Mutational study of a nanobody against a META domain-containing protein

Target, a META domain-containing protein from Paracoccaceae (possibly one domain of it): MRAVAVAVLLSLAGCTGAGAGPEGDWRVVELDGTAIAPADGVTLALADGQATGRSGCNRFTGGYALGSGFTFGPLAATRMACFGRAAELETLFNRVTGQVDGWRREDAALVLMAGARPVLRAVPAESR

Starting nanobody: EVQLVESGGGLVQAGGSLRLSCVASGIDIEDYIIAWYRQPPGNERDWVATILRDFINYADSVKGRFTVSRDNAKNTLYLQMNSLEPEDTATYYCWDQDNDIWGQGTLVTVSS

The two are predicted to dock like this:
């Protein structure tokens, strides 16, 4: 009777994006008090010292460093013309990421901090 | 349809050099975020470098030895690898971040 092996296999399917640190694939849901809808498509992936994703209609790439806090390095973005809300969100995203100096987790969410002020909130990205 | 095709891999002795190519079709490579990755035998893919226009970033393990360049007329990204070490042995891939498209890779083997 080999019932023990079946239970162990189910527990190994852990979500990598739900680790203790800031690394993972994130969907941004709030930028400095502005709610970000799923249709806005603002994303942030943090892995291997690289920060990548979508800030509005453009995609971005750059670095990040973990020390006593969290710091984005320079970010570069594609040059599509964004209009309306996407342009506003891209401007806000770039300003917010320039202010970040820390992070914390709130349950499954990532919160990026400017001092004591939360400035970016993100949830684990869903399967696409 | 976007496609990326790597070439230029081969066998080289430690201390040697190779230049890899990544030829793109279906996009203008200058306008997209393109990265080099490598997969050592039996290991996961490791980031090597990323380029967008004039922005280039390198992994610490390759800084000073590897150089990314681009020829827009040929729609081709290059990876110049100098001072190669046995730990640089891997299959090298280019990746289009925007479209999530990988090339099929080119094998680099560095003998000690």
């Amino acid at each position: 009777m080999r019932a023990v092996a079946v239970a162990v296999l189910l527990s190994l399917a852990g979500c990598t994006g739900a680790g203790a640190g800031p690394e993972g694939d994130w969907r941004v849901v709030e930028l400095d008090g502005t709610a970000i809808a799923p249709a806005d498509g603002v994303t942030l992936a943090l892995a291997d010292g690289q920060a990548t994703g979508r800030s509005g209609c453009n995609r971005f790439t750059g670095g990040y460093a973990l020390g006593s806090g969290f710091t984005f390095g320079p970010l570069a973005a594609t040059r599509m013309a964004c209009f309306g809300r996407a342009a506003e969100l891209e401007t806000l995203f770039n300003r917010v990421t320039g202010q970040v100096d820390g992070w914390r987790r709130e349950d499954a969410a990532l919160v990026l901090m400017a001092g004591a002020r939360p400035v970016l909130r993100a949830v684990p990205a869903e399967s696409r | 349809e976007v496609q990326l095709v790597e070439s230029g891999g081969g066998l080289v002795q430690a201390g040697g050099s190779l230049r890899l190519s990544c030829v793109a079709s279906g996009i203008d490579i200058e306008d997209y975020i393109i990265a080099w990755y490598r997969q050592p035998p039996g290991n996961e893919r490791d980031w090597v470098a990323t380029i967008l226009r004039d922005f280039i970033n390198y992994a610490d393990s390759v800084k000073g030895r590897f150089t990314v360049s681009r020829d827009n007329a040929k729609n081709t990204l290059y990876l110049q690898m100098n001072s190669l070490e046995p730990e640089d042995t891997a299959t090298y891939y280019c990746w289009d971040q925007d479209n999530d498209i990988w090339g099929q890779g080119t094998l680099v083997t560095v003998s000690s």

The site comprised strands carrying target Q50, T52 and R59 to G63, and loops that included target P74 to R79. Binder I33, in CDR1, lay against target R59, F60, T61 and T78. CDR2 covered target T61, G62 and A76 to R79, while CDR3 met target T52, R59 and F60.

Numbering is sequential along each chain, and residues belong to the binder unless labelled as target. All structures and binding effects were computed, and none was measured experimentally.

With I29V and R53Y in round 1, predicted binding came out stronger than for the starting design. R53 had hydrogen-bonded to the backbone of target A77 but placed its positive charge beside target R79. Y53 lay against target T78 and R79 and bonded to the latter's backbone. Relief of repulsion probably helped, although I29V, which made no steady contact, was not tested separately. This variant became the current lead.

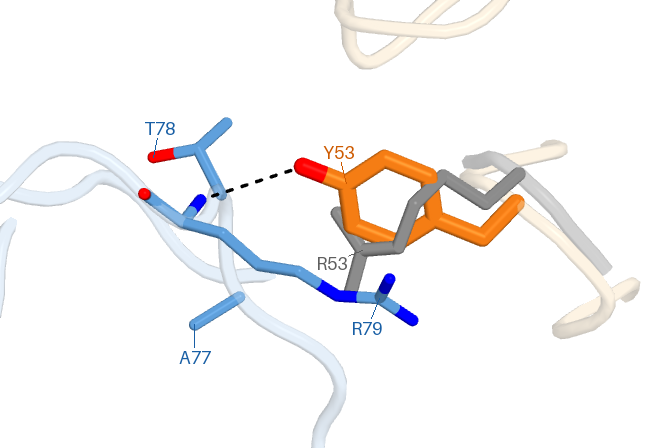
R53Y, with the old side chain in gray, the new one in orange, and target A77, T78 and R79 in blue. Throughout, dashed lines are the polar contacts of just the one model drawn; the discussion ignores those that don't recur across predictions.

Round 2, Y53R and F55Q, was a large predicted regression from the current lead, with no reliable binding geometry. Arginine presumably restored the repulsion, while glutamine removed a ring that had covered target T61, G62, P74 and A76.

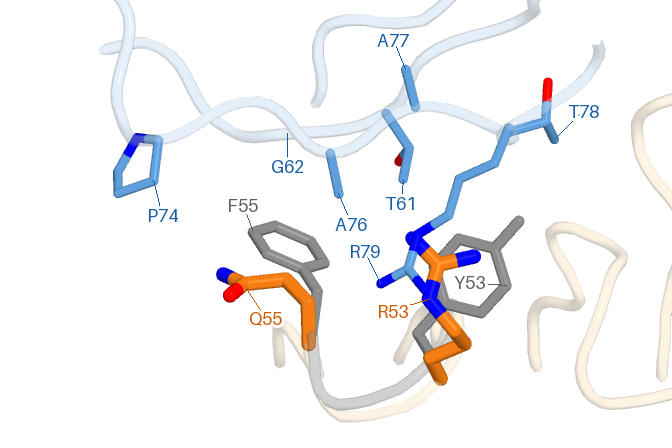
Y53R and F55Q overlaid on the earlier pose, near target T61, A76 and R79.

Following I33Q, L52W and Y53L in round 3, the nanobody was expected to bind far less tightly and could not be placed with confidence. L52 had fitted against target A76, A77 and T78, where tryptophan may have been too bulky. Glutamine also made position 33 polar, and leucine removed the tyrosine ring beside target R79.

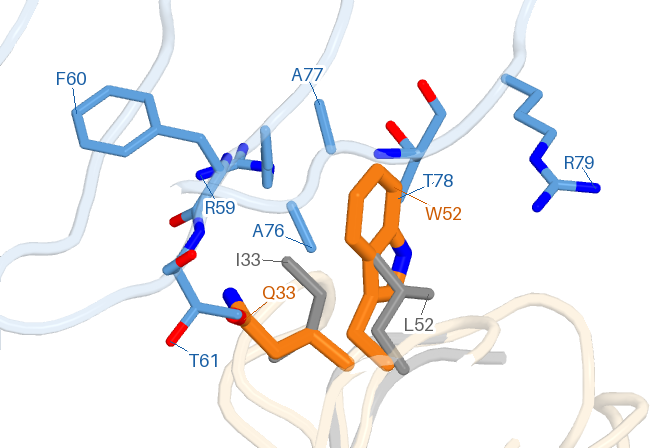
L52W and I33Q overlaid on the earlier pose, near target R59 to T61 and A76 to R79.

When the binder carried I33R and Y53H in round 4, its computed affinity fell sharply and its placement became uncertain. Arginine would have replaced compact hydrophobic packing with a positive charge near target R59, and histidine offered target R79 a smaller ring.

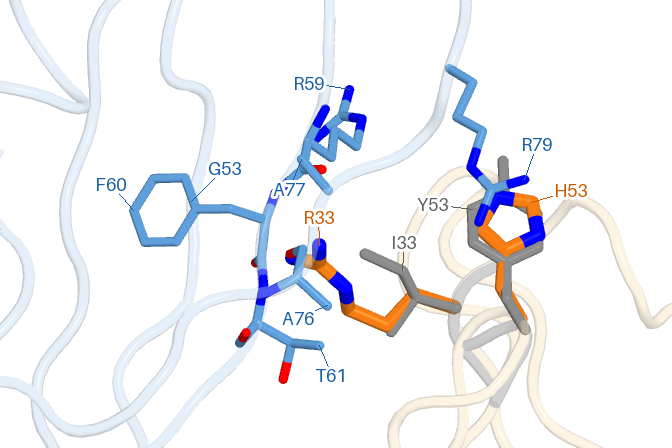
I33R and Y53H overlaid on the earlier pose, near target R59, F60 and R79.

In round 5, Y53K and F55T appeared to compromise modelled binding severely. No dependable complex emerged, but lysine plausibly repelled target R79, and threonine was probably too small to span the surface beneath F55.

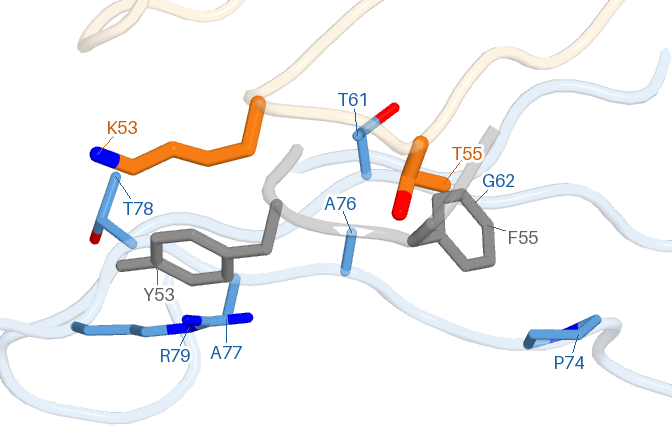
F55T and Y53K near target T61, P74, A76 and R79.

With I33L, T50I and F55R present in round 6, the binder's predicted hold loosened greatly, leaving its orientation unresolved. Isoleucine could not reproduce the hydrogen bond from T50 to target Q50. Arginine put a charge on the uncharged patch under F55, and leucine altered the branching at position 33.

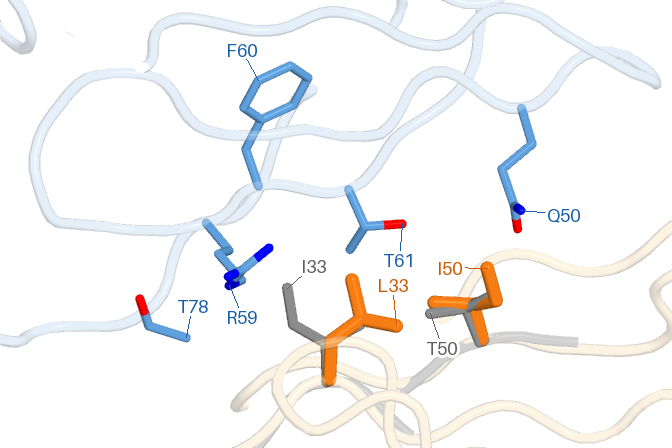
I33L and T50I overlaid on the earlier pose, near target Q50, F60 and T61.

With I33L, Y53I and D98E in round 7, computed binding came out far weaker, without a trustworthy pose. D98 had formed a salt bridge with target R59, and glutamate kept the charge on a longer arm. Either conservative mutation may have spoiled the fit, or losing the Y53 ring may have sufficed.

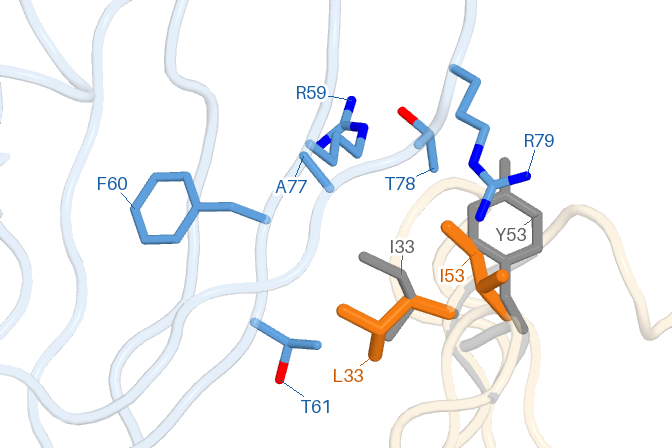
I33L and Y53I overlaid on the earlier pose, near target R59, T78 and R79.

Round 8, Y32D, I34M and I56T, was a predicted improvement on the current lead. None of these positions touched the target steadily before or after, and Q97 lost both its contact with target T52 and its hydrogen bond to the backbone of target F60. The contacts therefore did not explain the gain, though an effect on loop shape was possible. All three mutations were carried forward.

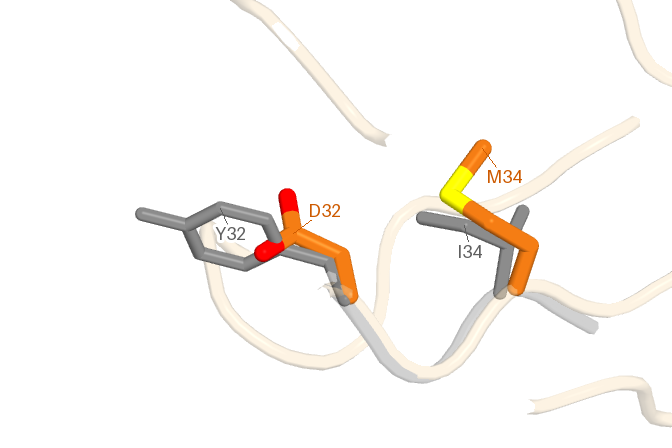
Y32D and I34M, with no target residue near enough to be drawn.

Following T50D, N57D and D98S in round 9, the nanobody was predicted to bind much less tightly, in no well-defined position. T50 had met target Q50 and T61, and N57 had grazed target G49, G62 and G63. Aspartates there may have been costly to bury without a positive partner, while serine shortened the side chain facing target R59.

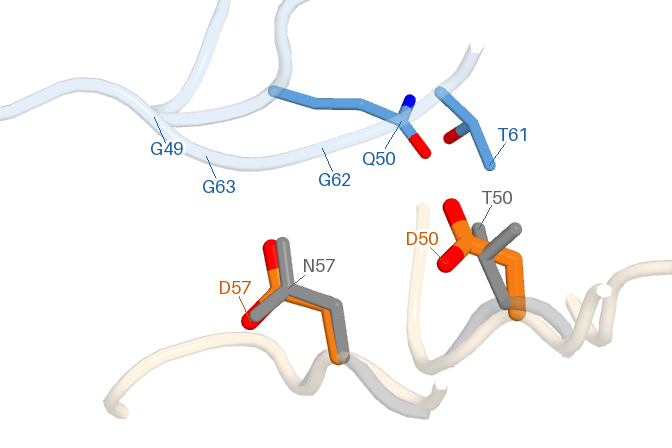
T50D and N57D overlaid on the earlier pose, near target Q50 and T61 to G63.

When the binder carried F55Y and D98N in round 10, its predicted affinity rose. Y55 kept a ring against target T61 and A76 but gave up target G62 and P74. N98 still rested on target R59 and added a backbone hydrogen bond to it, suggesting that a negative charge was dispensable. Q97 regained its earlier contacts, although W47 lost a hydrogen bond to target Q50 and D46 approached the like-charged target D48. Neither mutation could be credited alone, and both entered the current lead.

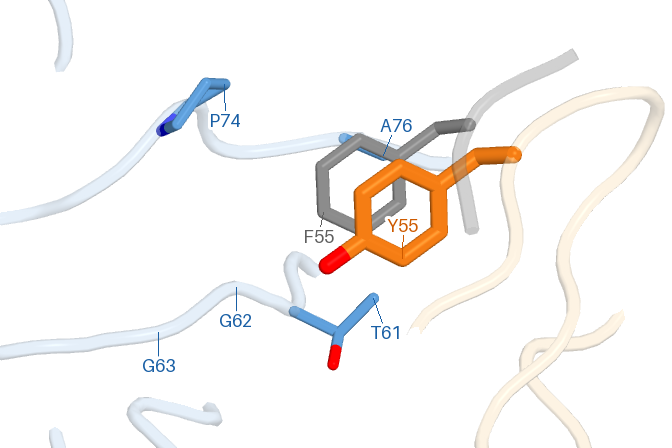
F55Y near target T61 to G63, P74 and A76.

In round 11, Y53F and Y55R appeared to weaken computed binding greatly. F53 lay against target R79 just as Y53 did in the current lead. R55, however, left target T61 and only brushed target A76, and T50 also lost contact with target T61. These losses pointed to position 55 without isolating it.

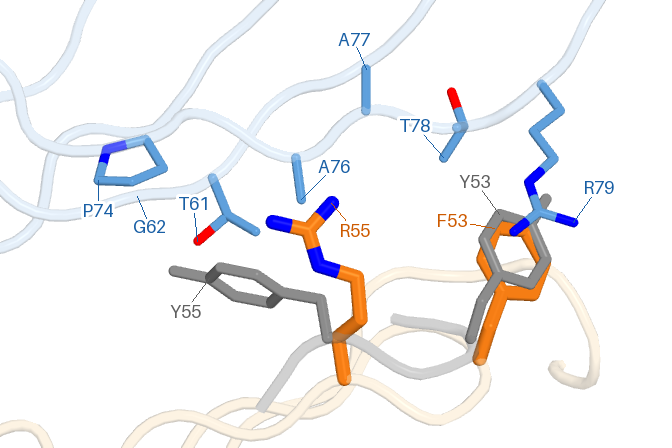
Y55R and Y53F near target T61, A76 and R79.

Once I33V, N98D and D100Y were present in round 12, the modelled hold loosened markedly. The smaller V33 retained target T61 but lost target R59, F60 and T78, and Q97 no longer bonded to target F60. These losses apparently outweighed several gains, including a salt bridge from D98 to target R59 and packing and hydrogen bonding between Y100 and target R128.

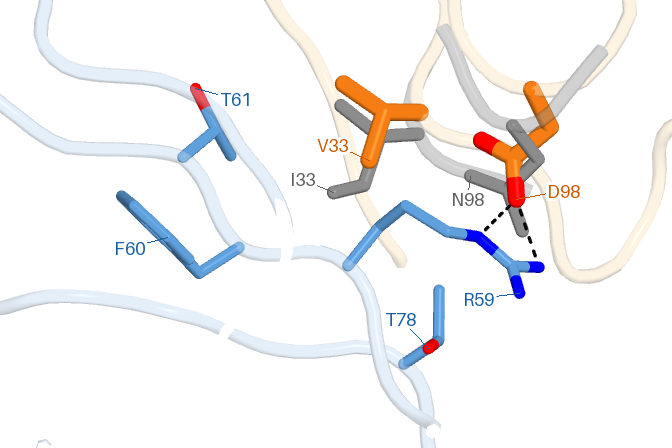
I33V and N98D near target R59, F60, T61 and T78.

With T50Y, Y53W and Q97Y in round 13, predicted binding came out far weaker, and no convincing arrangement was found. The original residues had rested on target T61, R79 and T52, respectively. Larger replacements may have crowded the interface and disrupted the hydrogen bond from Q97 to target F60.

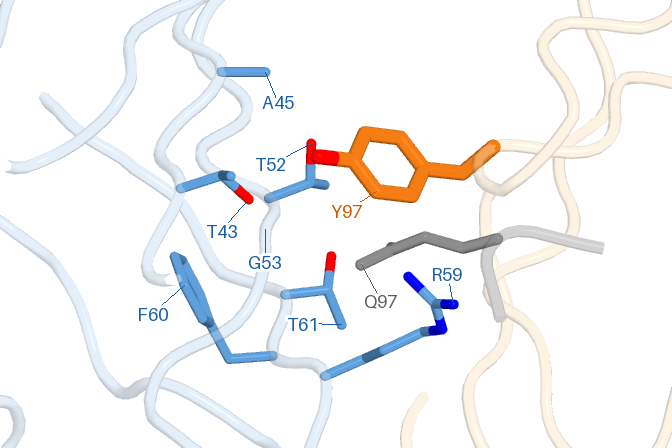
Q97Y near target T52, G53, R59 and F60.

Round 14, I33V, Y53D and D100W, was a large computed step back, with an uncertain pose. Aspartate could in principle have paired with target R79, but it lacked tyrosine's broad packing face. Valine again trimmed position 33, and tryptophan added bulk where D100 had only skimmed target R128.

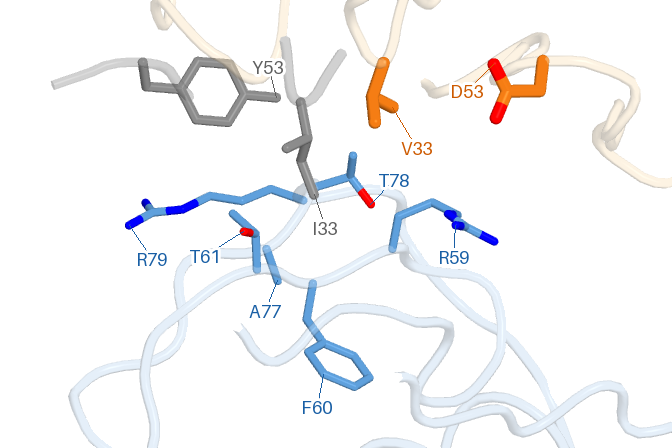
I33V and Y53D near target R59 to T61, T78 and R79.

Following L52S and Q97N in round 15, the nanobody was expected to bind far less tightly and had no reliable placement. Serine removed hydrophobic surface facing target A76 to T78. Asparagine, one methylene shorter than glutamine, may have failed to reach the backbone of target F60.

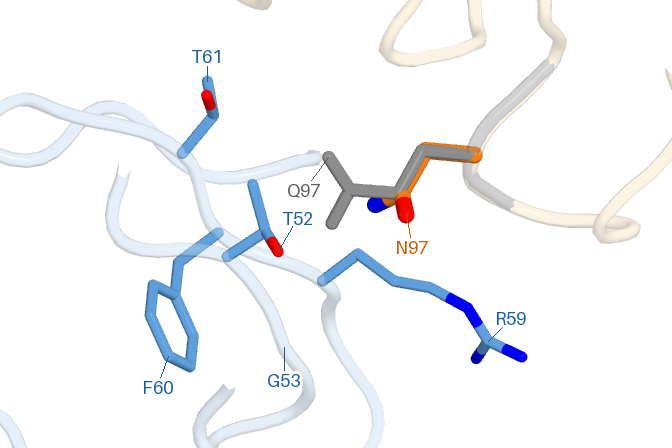
Q97N overlaid on the earlier pose, near target T52, R59 and F60.

When the binder carried I33D and Q97K in round 16, its modelled affinity fell steeply and the complex was poorly defined. Both mutations put charges where neutral side chains had met target F60. Aspartate probably sacrificed hydrophobic packing, and lysine may have been repelled by target R59.

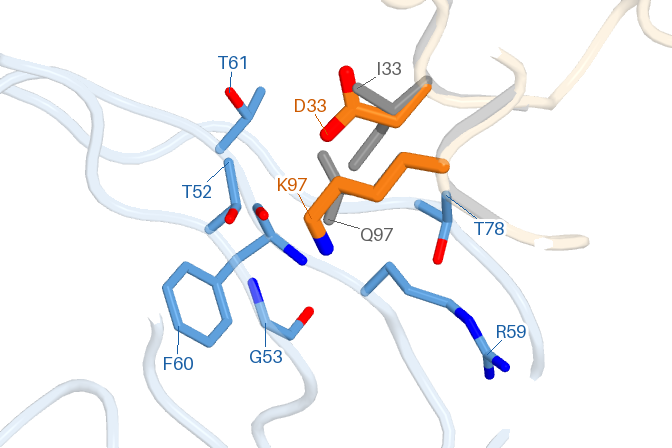
I33D and Q97K overlaid on the earlier pose, near target T52, R59, F60 and T78.

In round 17, Y55Q, N57D and N98D appeared to compromise predicted binding badly. Q55 lost target T61 and merely grazed target A76 and R79, while D57 lost faint contacts with target Q50 and G63. D98 kept the contacts of N98, and Y53 engaged the target loop more fully. Loss of the ring at position 55 was thus a plausible cause, though the added negative charges could have contributed.

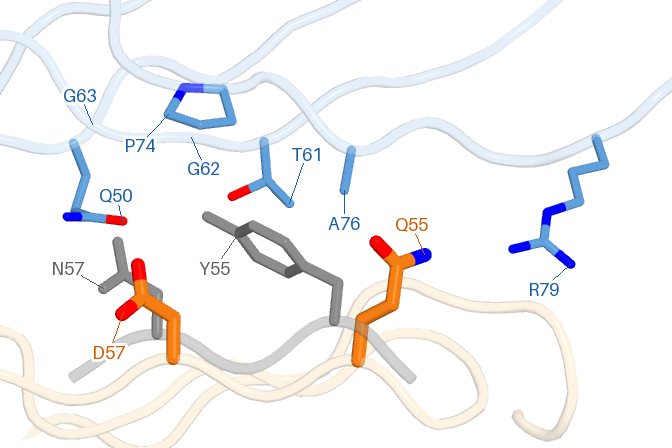
Y55Q and N57D near target Q50, T61, G63 and A76.

With L52Y and Y53Q present in round 18, the computed hold loosened greatly, and the binding mode was in doubt. Tyrosine may have overfilled the space against target A76 to T78, while glutamine offered target R79 no aromatic face.

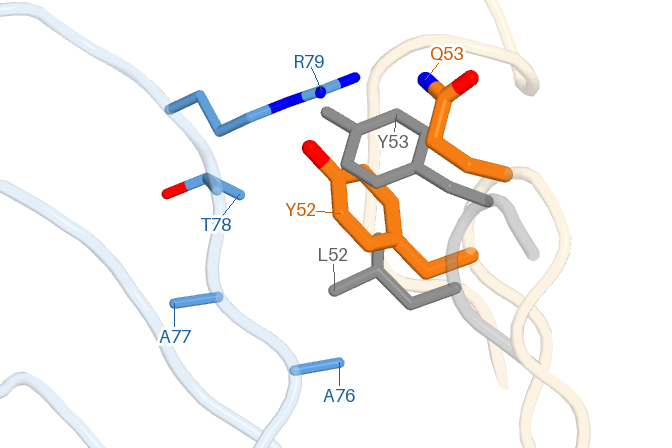
L52Y and Y53Q near target A76 to R79.

With L52V, Y55L and D100E in round 19, predicted binding came out far weaker, with no secure pose. Positions 52 and 55 became smaller aliphatic residues, suggesting that hydrophobicity alone was insufficient around target A76. D100E changed a residue that had scarcely reached target R128.

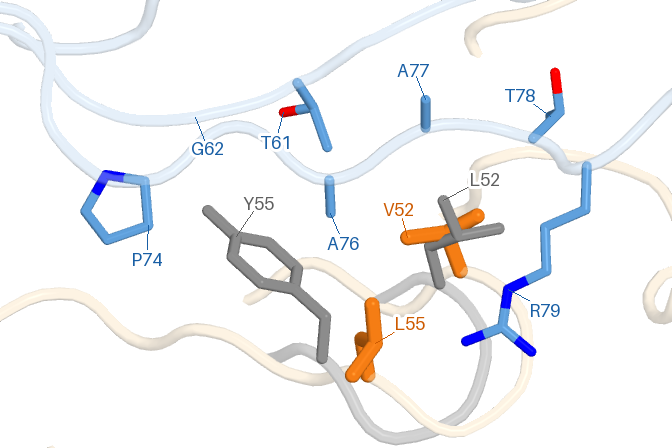
L52V and Y55L near target T61 and A76 to T78.

The best design came from round 10 and was predicted to bind far more strongly than the start, with a confidently modelled interface. It carried I29V, Y32D, I34M, R53Y, F55Y, I56T and D98N.

Final nanobody: EVQLVESGGGLVQAGGSLRLSCVASGIDVEDDIMAWYRQPPGNERDWVATILYDYTNYADSVKGRFTVSRDNAKNTLYLQMNSLEPEDTATYYCWDQNNDIWGQGTLVTVSS

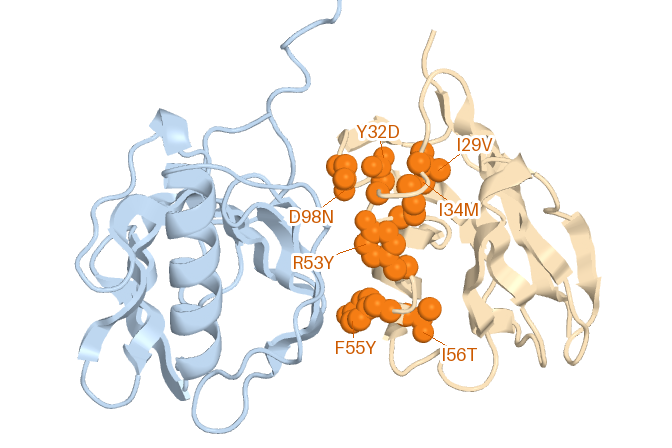
The final complex, with the target in pale blue, the binder in pale orange and side chains that differ from the start as orange spheres.

Overall, the predictions favored closely fitted, uncharged side chains: isoleucine at 33 against target R59 to T61 and T78, leucine at 52 along target A76 to T78, and aromatic rings at 53 beside target R79 and at 55 over target T61 and A76. Neutral polar residues completed the interface, with T50 on target T61, Q97 reaching the backbone of target F60 and N98 at target R59, while framework W47 met target D48 and Q50. Mutations away from the contact surface also improved predicted binding as a group.

The predictions disfavored variants that replaced I33, T50, L52 or Q97, removed either ring, or placed positive charge near target R59 or R79. A salt bridge and new peripheral contacts did not appear to make up for lost central packing. Because every round combined mutations, these preferences for individual positions remained inferences.